# Editing a nanobody against valine–tRNA ligase

The target, valine–tRNA ligase: MPFITEELWHAQGTTSGRERPYELILAQWPNPRAEVSKEATDAIDWVIDLTTNVRSAKNELGIPPGEKLAAFVPSPSDLAASTIERSSAAIERLARLTPVTVGEAPSGPAMQVTALSDVFVIPLEGIIDIEAEKTRLSKALEASQKEVKSLDGRLSNPHFVERAKPEAVEKAKADHAHHSAEVERLQTALARLG

The starting nanobody, numbered sequentially rather than by an antibody scheme: QVQLVESGGGMVQPGGSLRLSCAASGFTFSDYSMSWVRRAPGKGPEWVSSILKSAKITLYADSVKGRFTISRDNAKNTLYLQMNSLKPEDTALYYCAKGGGGYLFDFYDWGQGTQVTVSS

A model of the two together, with the target as the first chain:
Amino acid sequence: MPFITEELWHAQGTTSGRERPYELILAQWPNPRAEVSKEATDAIDWVIDLTTNVRSAKNELGIPPGEKLAAFVPSPSDLAASTIERSSAAIERLARLTPVTVGEAPSGPAMQVTALSDVFVIPLEGIIDIEAEKTRLSKALEASQKEVKSLDGRLSNPHFVERAKPEAVEKAKADHAHHSAEVERLQTALARLG
Amino acid sequence: QVQLVESGGGMVQPGGSLRLSCAASGFTFSDYSMSWVRRAPGKGPEWVSSILKSAKITLYADSVKGRFTISRDNAKNTLYLQMNSLKPEDTALYYCAKGGGGYLFDFYDWGQGTQVTVSS
């Protein structure tokens, strides 16, 4: 690797081979540069950071990793503006974004993703809903209450308690404690949601 | 035991600013998404904003987008909400909420809230 960013890559990459993402980006760079420059390295680092953060956000939000998302950059840095202009295909392929729009995102719920010094706005229609969360918590509460009731029945049975393997009785007690704590937490959360 | 303690609320005129803080303890703060939720008088809870584990991903309700900024300091176990251009409609009890083990909106643990009042 004939470039100074390999030192940066080693500092970030640990001993795990993290340099492989950098090599994949270089292989997919849509207009291979004849020389390795600071501008090229900065653009590549920017694409890596954007890609990493978009993938992390998809994972945390439960969005399929292959799903393309729209992205807006209201106030791009000079680096971001030039990288978007020159390397749109790499951004689209690696970060799984539709072509990035310089300008304001449409109204509606959205996430903001930071790539180095730049802030991207990615619309997320319909993903955040307090009423849907109340419903989900209510169903989780029902499920945990059902488990507690079932485990109460088993643990109140002298045949089970006295004749089952000690490990099975201990697991039933641990599960009962777990679900009982979950019931209490869910009841408190639902009460706060009103 | 999870503890979330909100502070920084107060009374402010329309157009003013406040910065809310939430001190977190009893869990590994950096492993969880965090959210602000508000409850206006006589209304149910309304999600305001969330921030993911790395602090590089933030989400905003349309009603606050462009006016509020969520942030976190994982070294200090603290969540923040900078509220600018406040409107009377922002009057509410603001809660800090810890995300669950699943998706962003598994809100199991909430603080006691800090009151924000925006009026002339």
């Amino acid at each position: 690797m004939p470039f100074i960013t390999e030192e940066l890559w080693h500092a970030q990459g640990t001993t795990s081979g993290r340099e492989r993402p950098y090599e994949l980006i270089l292989a997919q760079w849509p207009n291979p540069r004849a020389e390795v420059s600071k501008e090229a390295t900065d653009a590549i680092d920017w694409v890596i950071d954007l890609t990493t953060n978009v993938r992390s956000a998809k994972n945390e939000l439960g969005i399929p990793p292959g799903e393309k998302l729209a992205a807006f950059v209201p106030s791009p840095s000079d680096l971001a503006a030039s990288t978007i202009e020159r390397s749109s295909a790499a951004i689209e392929r690696l970060a799984r974004l539709t072509p990035v729009t310089v300008g304001e995102a449409p109204s509606g719920p959205a996430m903001q993703v930071t790539a180095l010094s730049d802030v991207f706005v990615i619309p997320l229609e319909g993903i955040i809903d307090i009423e849907a969360e109340k419903t989900r918590l209510s169903k989780a509460l029902e499920a945990s209450q059902k488990e507690v009731k079932s485990l109460d029945g088993r643990l109140s049975n002298p045949h089970f308690v006295e004749r089952a393997k000690p490990e099975a009785v201990e697991k039933a007690k641990a599960d009962h404690a777990h679900h009982s704590a979950e019931v209490e937490r869910l009841q408190t959360a639902l009460a706060r949601l009103g | 035991q999870v503890q979330l303690v909100e502070s920084g609320g107060g009374m402010v005129q329309p157009g003013g600013s406040l910065r809310l803080s939430c001190a977190a303890s009893g869990f590994t703060f950096s492993d969880y998404s965090m959210s602000w939720v508000r409850r206006a008088p006589g209304k149910g809870p309304e999600w305001v904003s969330s921030i993911l584990k790395s602090a590089k991903i933030t989400l905003y309700a349309d009603s606050v987008k462009g006016r509020f900024t969520i942030s976190r300091d994982n070294a200090k176990n603290t969540l923040y909400l900078q509220m600018n251009s406040l409107k009377p409609e922002d009057t509410a009890l603001y809660y800090c909420a810890k995300g669950g083990g699943g998706y962003l909106f598994d809100f199991y643990d909430w603080g006691q809230g800090t009151q924000v009042t925006v009026s002339s």

All structures and changes in binding described here were computed predictions, not laboratory measurements.

## 1. Y103H

Y103H left the nanobody a stronger predicted binder. In CDR3, tyrosine had made no steady contact, whereas histidine hydrogen-bonded to target E133 and rested against target R136. A compact polar ring plausibly suited this charged helix, but the pose also shifted and rearranged framework contacts, so the gain may not have been local. This variant became the template, the best design so far and the base for further edits.

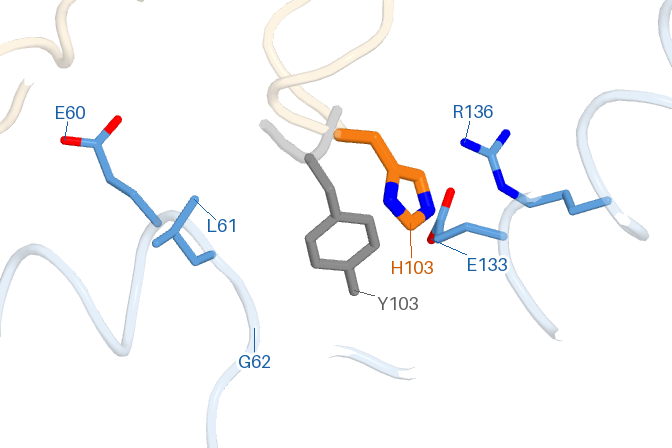
Y103H with target E133 and R136, showing the old side chain in gray, the new one in orange and target residues in blue. These views use one predicted model apiece and draw its polar contacts as dashes; a bond that most other predictions lack is treated as absent in the text.

## 2. L59Y, F105M, F107M

With L59Y, F105M and F107M, the binder was expected to bind far less avidly than the template. Binder L59, F105 and F107 had lain against target M111, R192 and R185, respectively. The variant could not be placed reliably on the target, so its contacts were unknown and no single edit could be blamed. The template stayed.

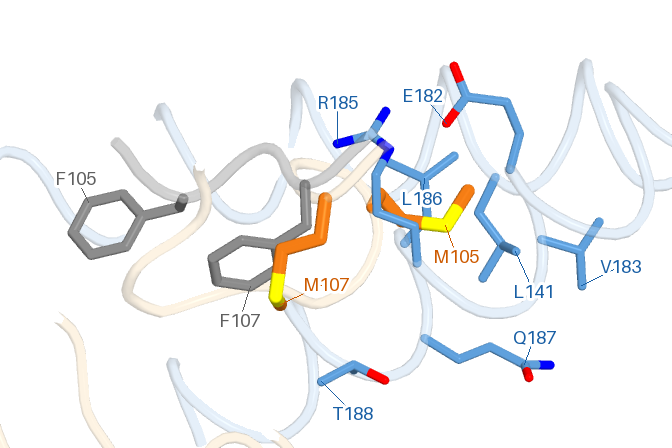
F105M and F107M overlaid on the template's pose, with target E182, R185 and T188.

## 3. H103W

As for H103W, the modelled binding was about as tight as the template's. Tryptophan gave up the contacts with target E133 and R136 and settled against target I128. New hydrophobic packing may have offset the lost polar interaction. H103 was kept.

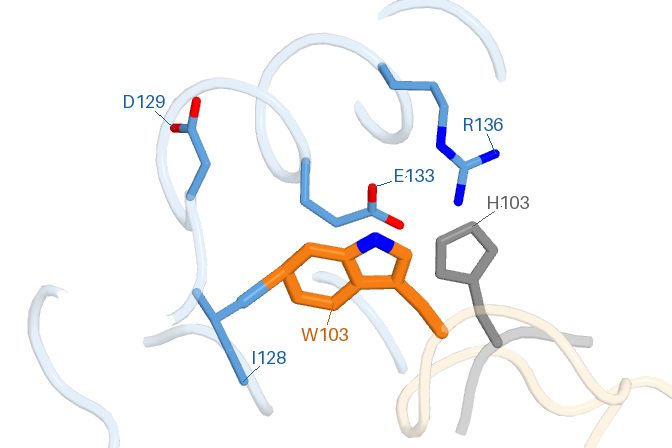
H103W with target I128, E133 and R136.

## 4. H103R

Against the template, the H103R variant was predicted to be about equally good. Arginine formed a salt bridge with target E133, but also brought its positive charge close to target R136. Attraction and repulsion may have roughly cancelled. Binder W110 also lost contact with target E184, and the template was unchanged.

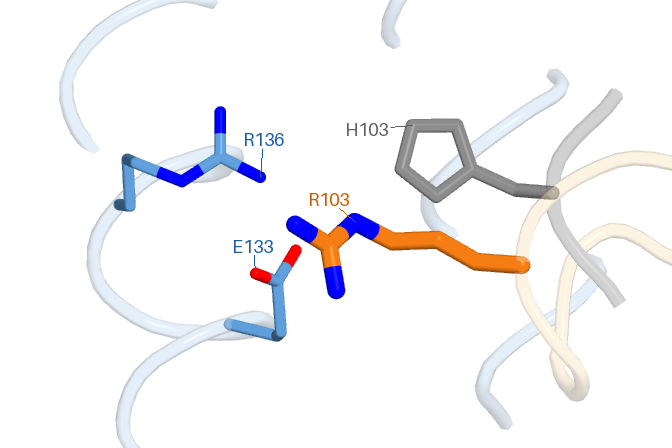
H103R with target E133 and R136.

## 5. K56H, H103I

K56H with H103I was flagged for a predicted loss of affinity. In CDR2, H56 kept lysine's backbone hydrogen bond to target T114 and its contact with target N53, but lost the packing against T114. Binder I103 exchanged target E133 and R136 for I128. Tryptophan had made that exchange harmlessly, which cast some suspicion on K56H, although neither edit was tested alone and other contacts moved too. Both were dropped.

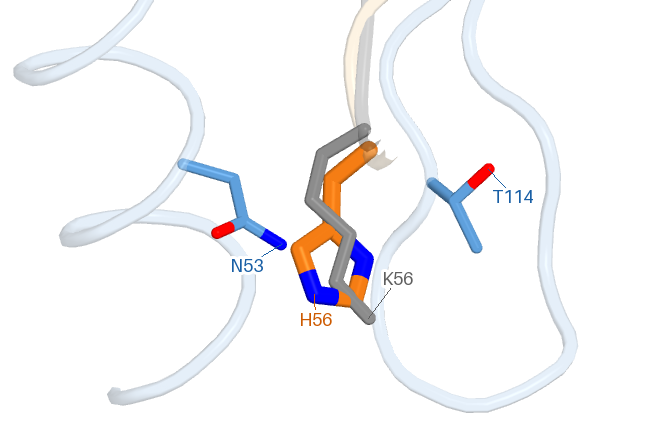
K56H with target N53 and T114.

## 6. K56Y, H103V, D106Q, Y108H

K56Y, H103V, D106Q and Y108H left a far weaker predicted binder, and none was retained. No dependable pose emerged. Chemically, valine could not reproduce histidine's side-chain hydrogen bond to target E133, nor could neutral glutamine keep the salt bridge from binder D106 to target R136. Binder K56 had met target N53 and T114, while Y108 had only grazed the target.

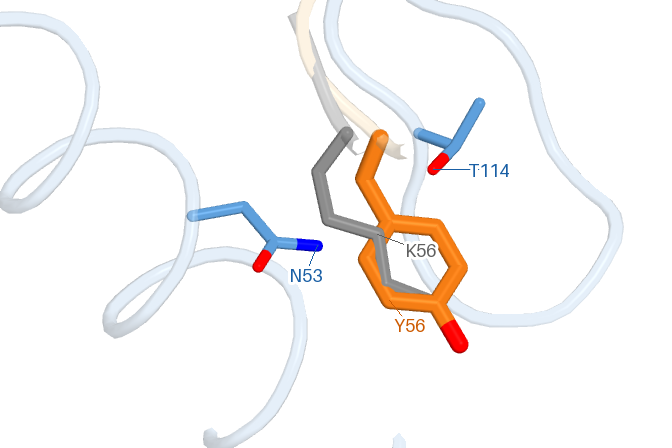
K56Y with target N53 and T114.

## 7. K53N, I57H

The binder carrying K53N and I57H was expected to bind much less avidly than the template and was set aside. Binder K53 had engaged target E60, and binder I57 had nestled against target A57 and M111. A polar ring may have fitted that hydrophobic patch poorly, but the variant had no trustworthy pose in which to check this.

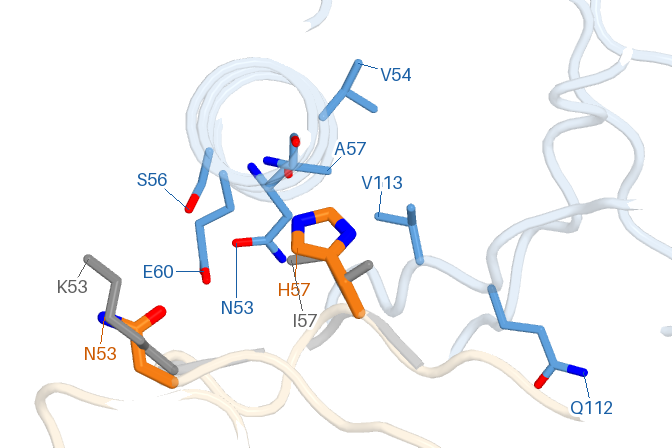
I57H and K53N overlaid on the template's pose, with target A57, E60 and V113.

## 8. K53R, L59K

For K53R with L59K, the modelled binding was far looser, with no settled pose. Arginine preserved the positive charge beside target E60, whereas lysine put a charge where binder L59 had touched the nonpolar target M111. Burying that charge was a plausible cost, though the edits were not separated. The template stood.

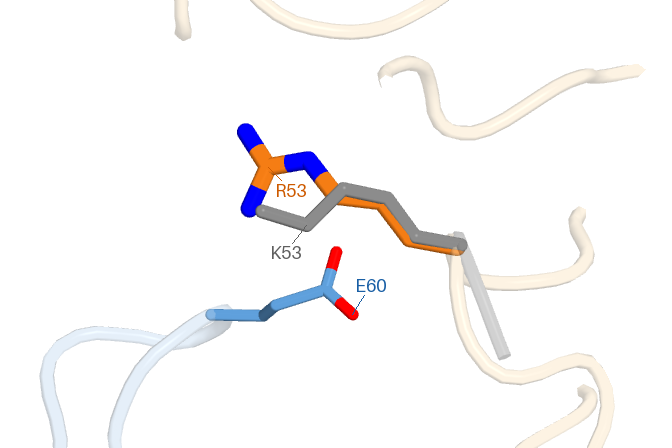
K53R overlaid on the template's pose, with target E60.

## 9. S33R, I57V

Compared with the template, the variant with S33R and I57V was the stronger predicted binder. In CDR1, R33 hydrogen-bonded to the backbone of target E60, where serine had made no lasting contact. Binder V57, smaller than isoleucine but still β-branched, kept target A57 and M111 and added V113. The pose shifted, and framework contacts with target E184 disappeared. Either edit could have helped, and both entered the template.

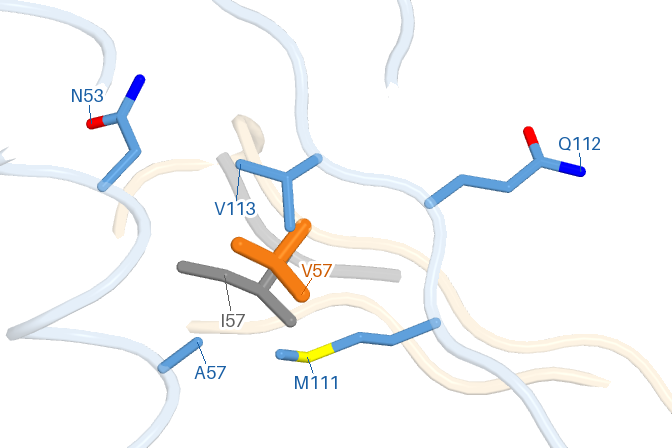
I57V with target A57, M111 and V113.

## 10. V57F, H103Q, F105S, F107D

V57F, H103Q, F105S and F107D were flagged for a large predicted loss of affinity and discarded. No reliable complex was obtained. Phenylalanine may have crowded the patch that held binder V57, while serine offered little to replace the packing of binder F105 against target R192 and L193. The other edits replaced the histidine bonded to target E133 and R136 and a ring that had only brushed target R185.

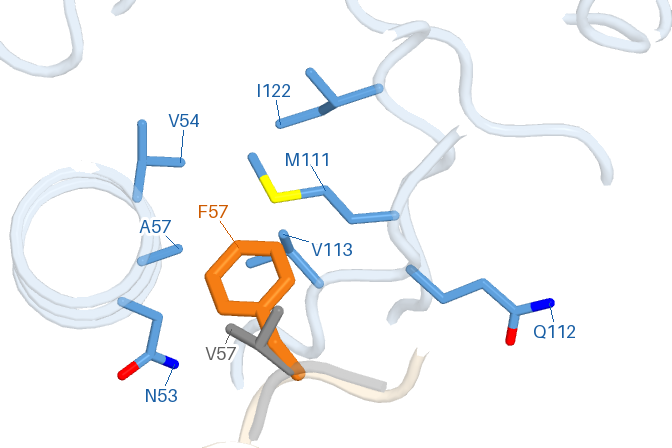
V57F overlaid on the template's pose, with target A57, M111 and V113.

## 11. K56R

K56R left the nanobody a weaker predicted binder. Arginine kept the contact with target N53 and the backbone hydrogen bond to target T114, and even added a salt bridge to target D49. These contacts did not explain the loss, a reminder that an extra salt bridge need not improve a design. The template kept K56.

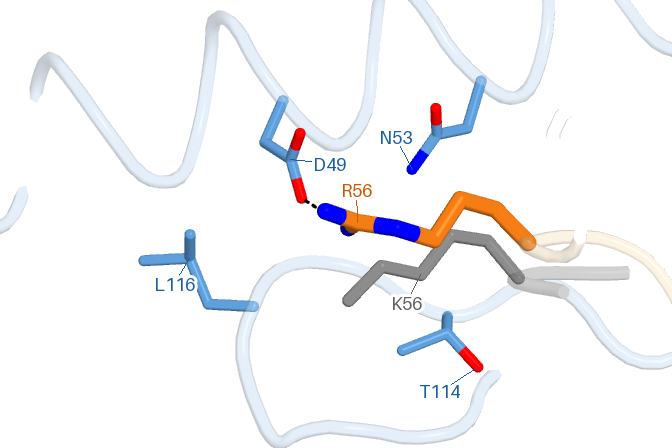
K56R with target D49, N53 and T114.

## 12. V57L, H103L

With V57L and H103L, the binder was expected to bind far less avidly, and its position on the target was unresolved. Leucine branches farther from the backbone than valine and may have fitted poorly against target A57, M111 and V113. At binder position 103, its side chain could not hydrogen-bond to target E133 or R136. Neither edit was kept.

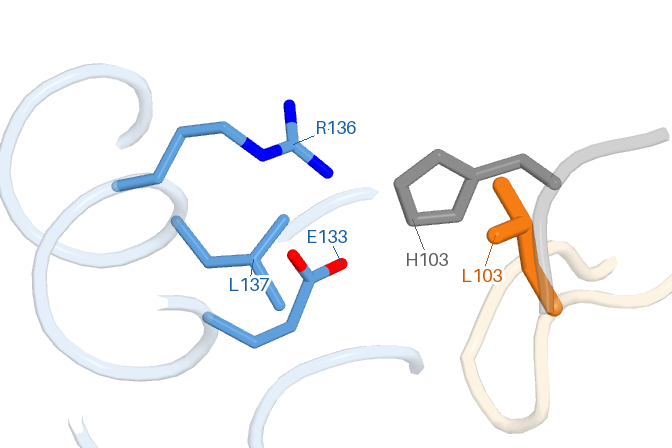
H103L overlaid on the template's pose, with target E133, R136 and L137.

## 13. L52H, V57M, T58N, F105Q

For L52H, V57M, T58N and F105Q, the predicted binding was much looser, without a credible pose. Binder L52 had sat against target A57, E60 and L61, while binder T58 had paired its backbone with target Q112. Changing both along with V57 may have unsettled CDR2, and glutamine also replaced the ring against target R192 and L193. The template was retained.

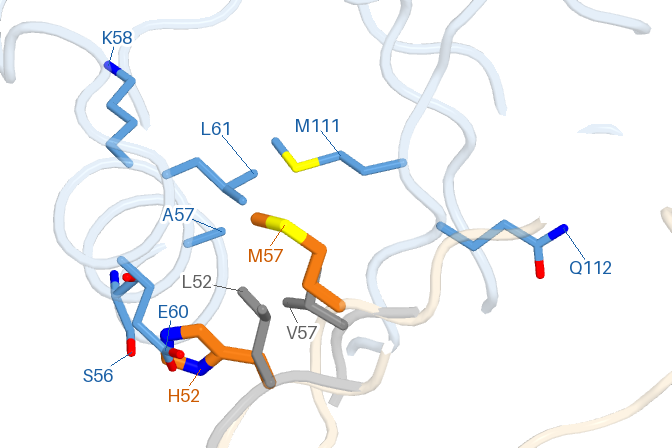
V57M and L52H overlaid on the template's pose, with target A57, E60, L61 and M111.

## 14. K56R, G102K, F105L

Relative to the template, the variant with K56R, G102K and F105L was predicted to be the stronger binder. Where glycine had no steady partner, K102 hydrogen-bonded to target N59 and paired its backbone with target G62. Binder L105 kept target L193 and traded R192 for E133, while binder R56 again bridged to target D49.

The pose shifted, adding framework contacts with target A191, R192 and L193. Since K56R alone had been unfavorable, the gain presumably depended on one or both CDR3 edits. All three were carried forward.

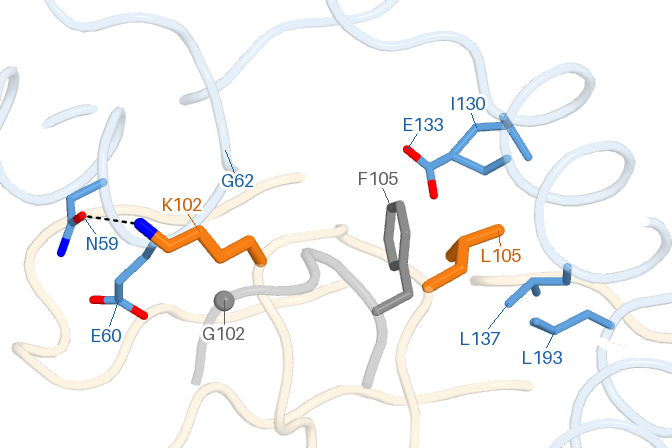
F105L and G102K with target N59, G62, E133 and L193.

## 15. G100R

G100R was flagged for a predicted drop in affinity and was not adopted. Glycine had made no stable contact; arginine formed a salt bridge with target E182 but approached the like-charged target R185. Elsewhere, binder L59 lost target L61 and binder F107 lost target L193. Repulsion and lost packing may have outweighed the bridge in this setting.

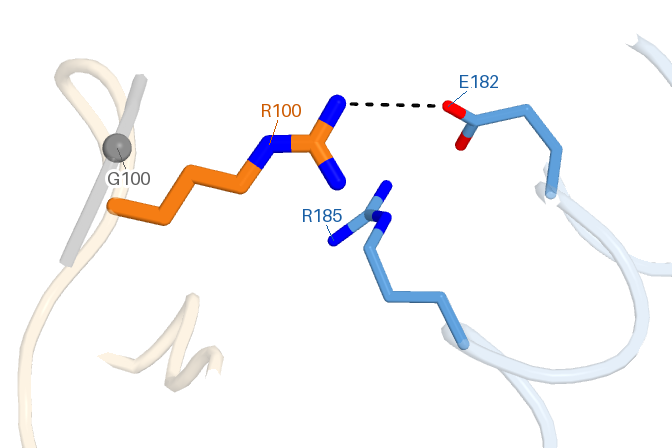
G100R with target E182 and R185.

## 16. S54N, A55P, G100R, Y108E

S54N, A55P, G100R and Y108E left a stronger predicted binder, which became the template. Unlike the serine before it, binder N54 hydrogen-bonded to target N53 and S56 and, through its backbone, to target E60. P55, like alanine, made no steady contact, but may have stiffened CDR2.

Binder R100 again bridged to target E182 and now also leaned on target R185, which binder Y108 had packed against and E108 only skimmed. The added negative charge may have made arginine easier to accommodate. Binder R33 lost its bond to target E60, and binder K102 its backbone pairing with target G62. No edit could be credited individually.

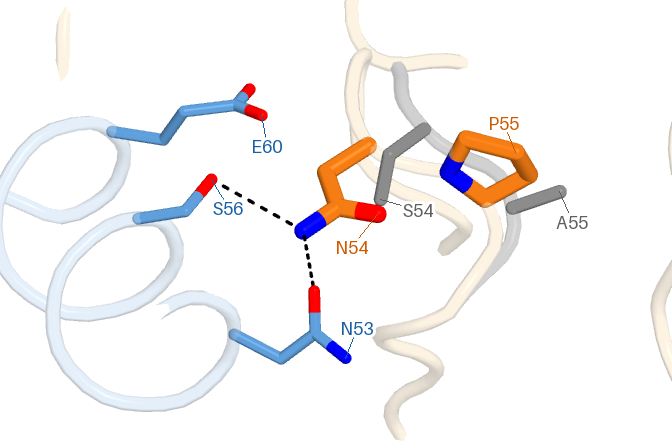
S54N and A55P with target N53, S56 and E60.

## 17. V57A

The binder with V57A was expected to bind about as avidly as the template. Alanine made only glancing contact with target A57, M111 and V113, where valine had packed. Filling this patch therefore seemed dispensable, at least in this template. V57 stayed.

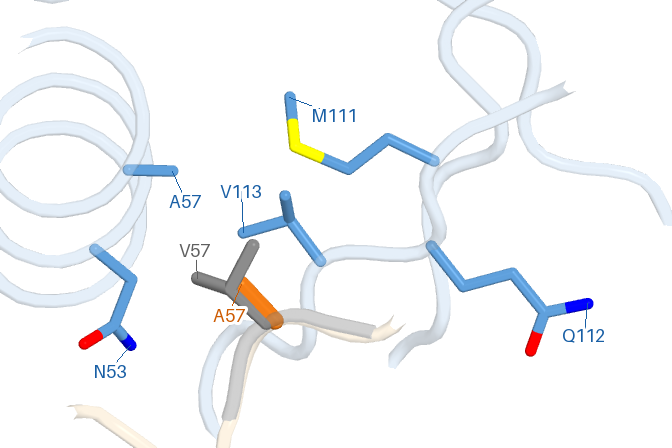
V57A with target A57, M111 and V113.

## 18. R100A, G101I, D106G

As for R100A, G101I and D106G, the modelled binding was far looser, and the edits were rejected. The salt bridges from binder R100 to target E182 and from binder D106 to target R185 vanished, and I101 found no steady partner where glycine had grazed target E60. The pose shifted, costing framework contacts with target R192 and L193. Lost charge pairing, altered loop flexibility or both could have been responsible.

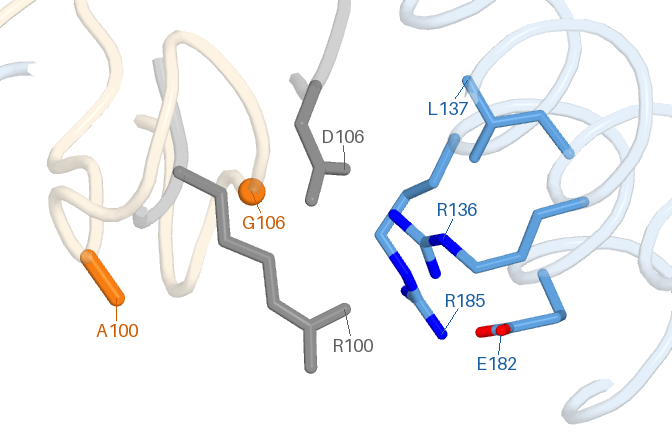
R100A and D106G with target R136, E182 and R185.

## What the predictions favored

The best design was variant 16, predicted to bind far better than the start. It carried S33R, S54N, A55P, K56R, I57V, G100R, G102K, Y103H, F105L and Y108E.

Its sequence: QVQLVESGGGMVQPGGSLRLSCAASGFTFSDYRMSWVRRAPGKGPEWVSSILKNPRVTLYADSVKGRFTISRDNAKNTLYLQMNSLKPEDTALYYCAKGRGKHLLDFEDWGQGTQVTVSS

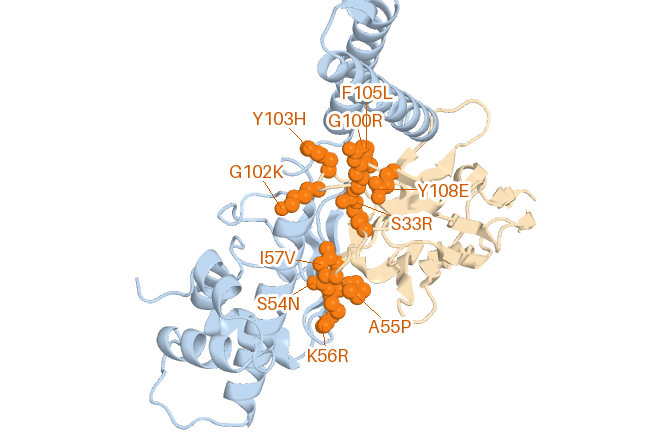
The whole final complex, with the target in pale blue, the binder in pale orange and side chains that differ from the start as orange spheres.

In and beside CDR2, the predictions favored backbone pairing of binder positions 56, 58 and 60 with target T114, Q112 and A110. Nonpolar binder L52, V57 and L59 covered the patch around target A57, L61 and M111, while polar binder N54 bonded to the helix. Binder position 57 did well with a small aliphatic side chain.

In CDR3, they favored polar and charged partners for the target's helices: binder H103 for target E133 and R136, K102 for target N59, and R100 and D106 for target E182 and R185. Binder position 103 also accepted tryptophan or arginine, and 105 suited phenylalanine or leucine. Hydrophobic framework residues V37, P45 and W110 held the target's end around L193.

The predictions argued against histidine, phenylalanine, leucine or methionine at binder position 57, replacing binder L59, and removing the charge of binder D106, although each was tried only alongside other edits. They also discouraged judging an edit by its salt bridge: K56R and G100R were each unfavorable alone and entered better designs only in combination with other changes.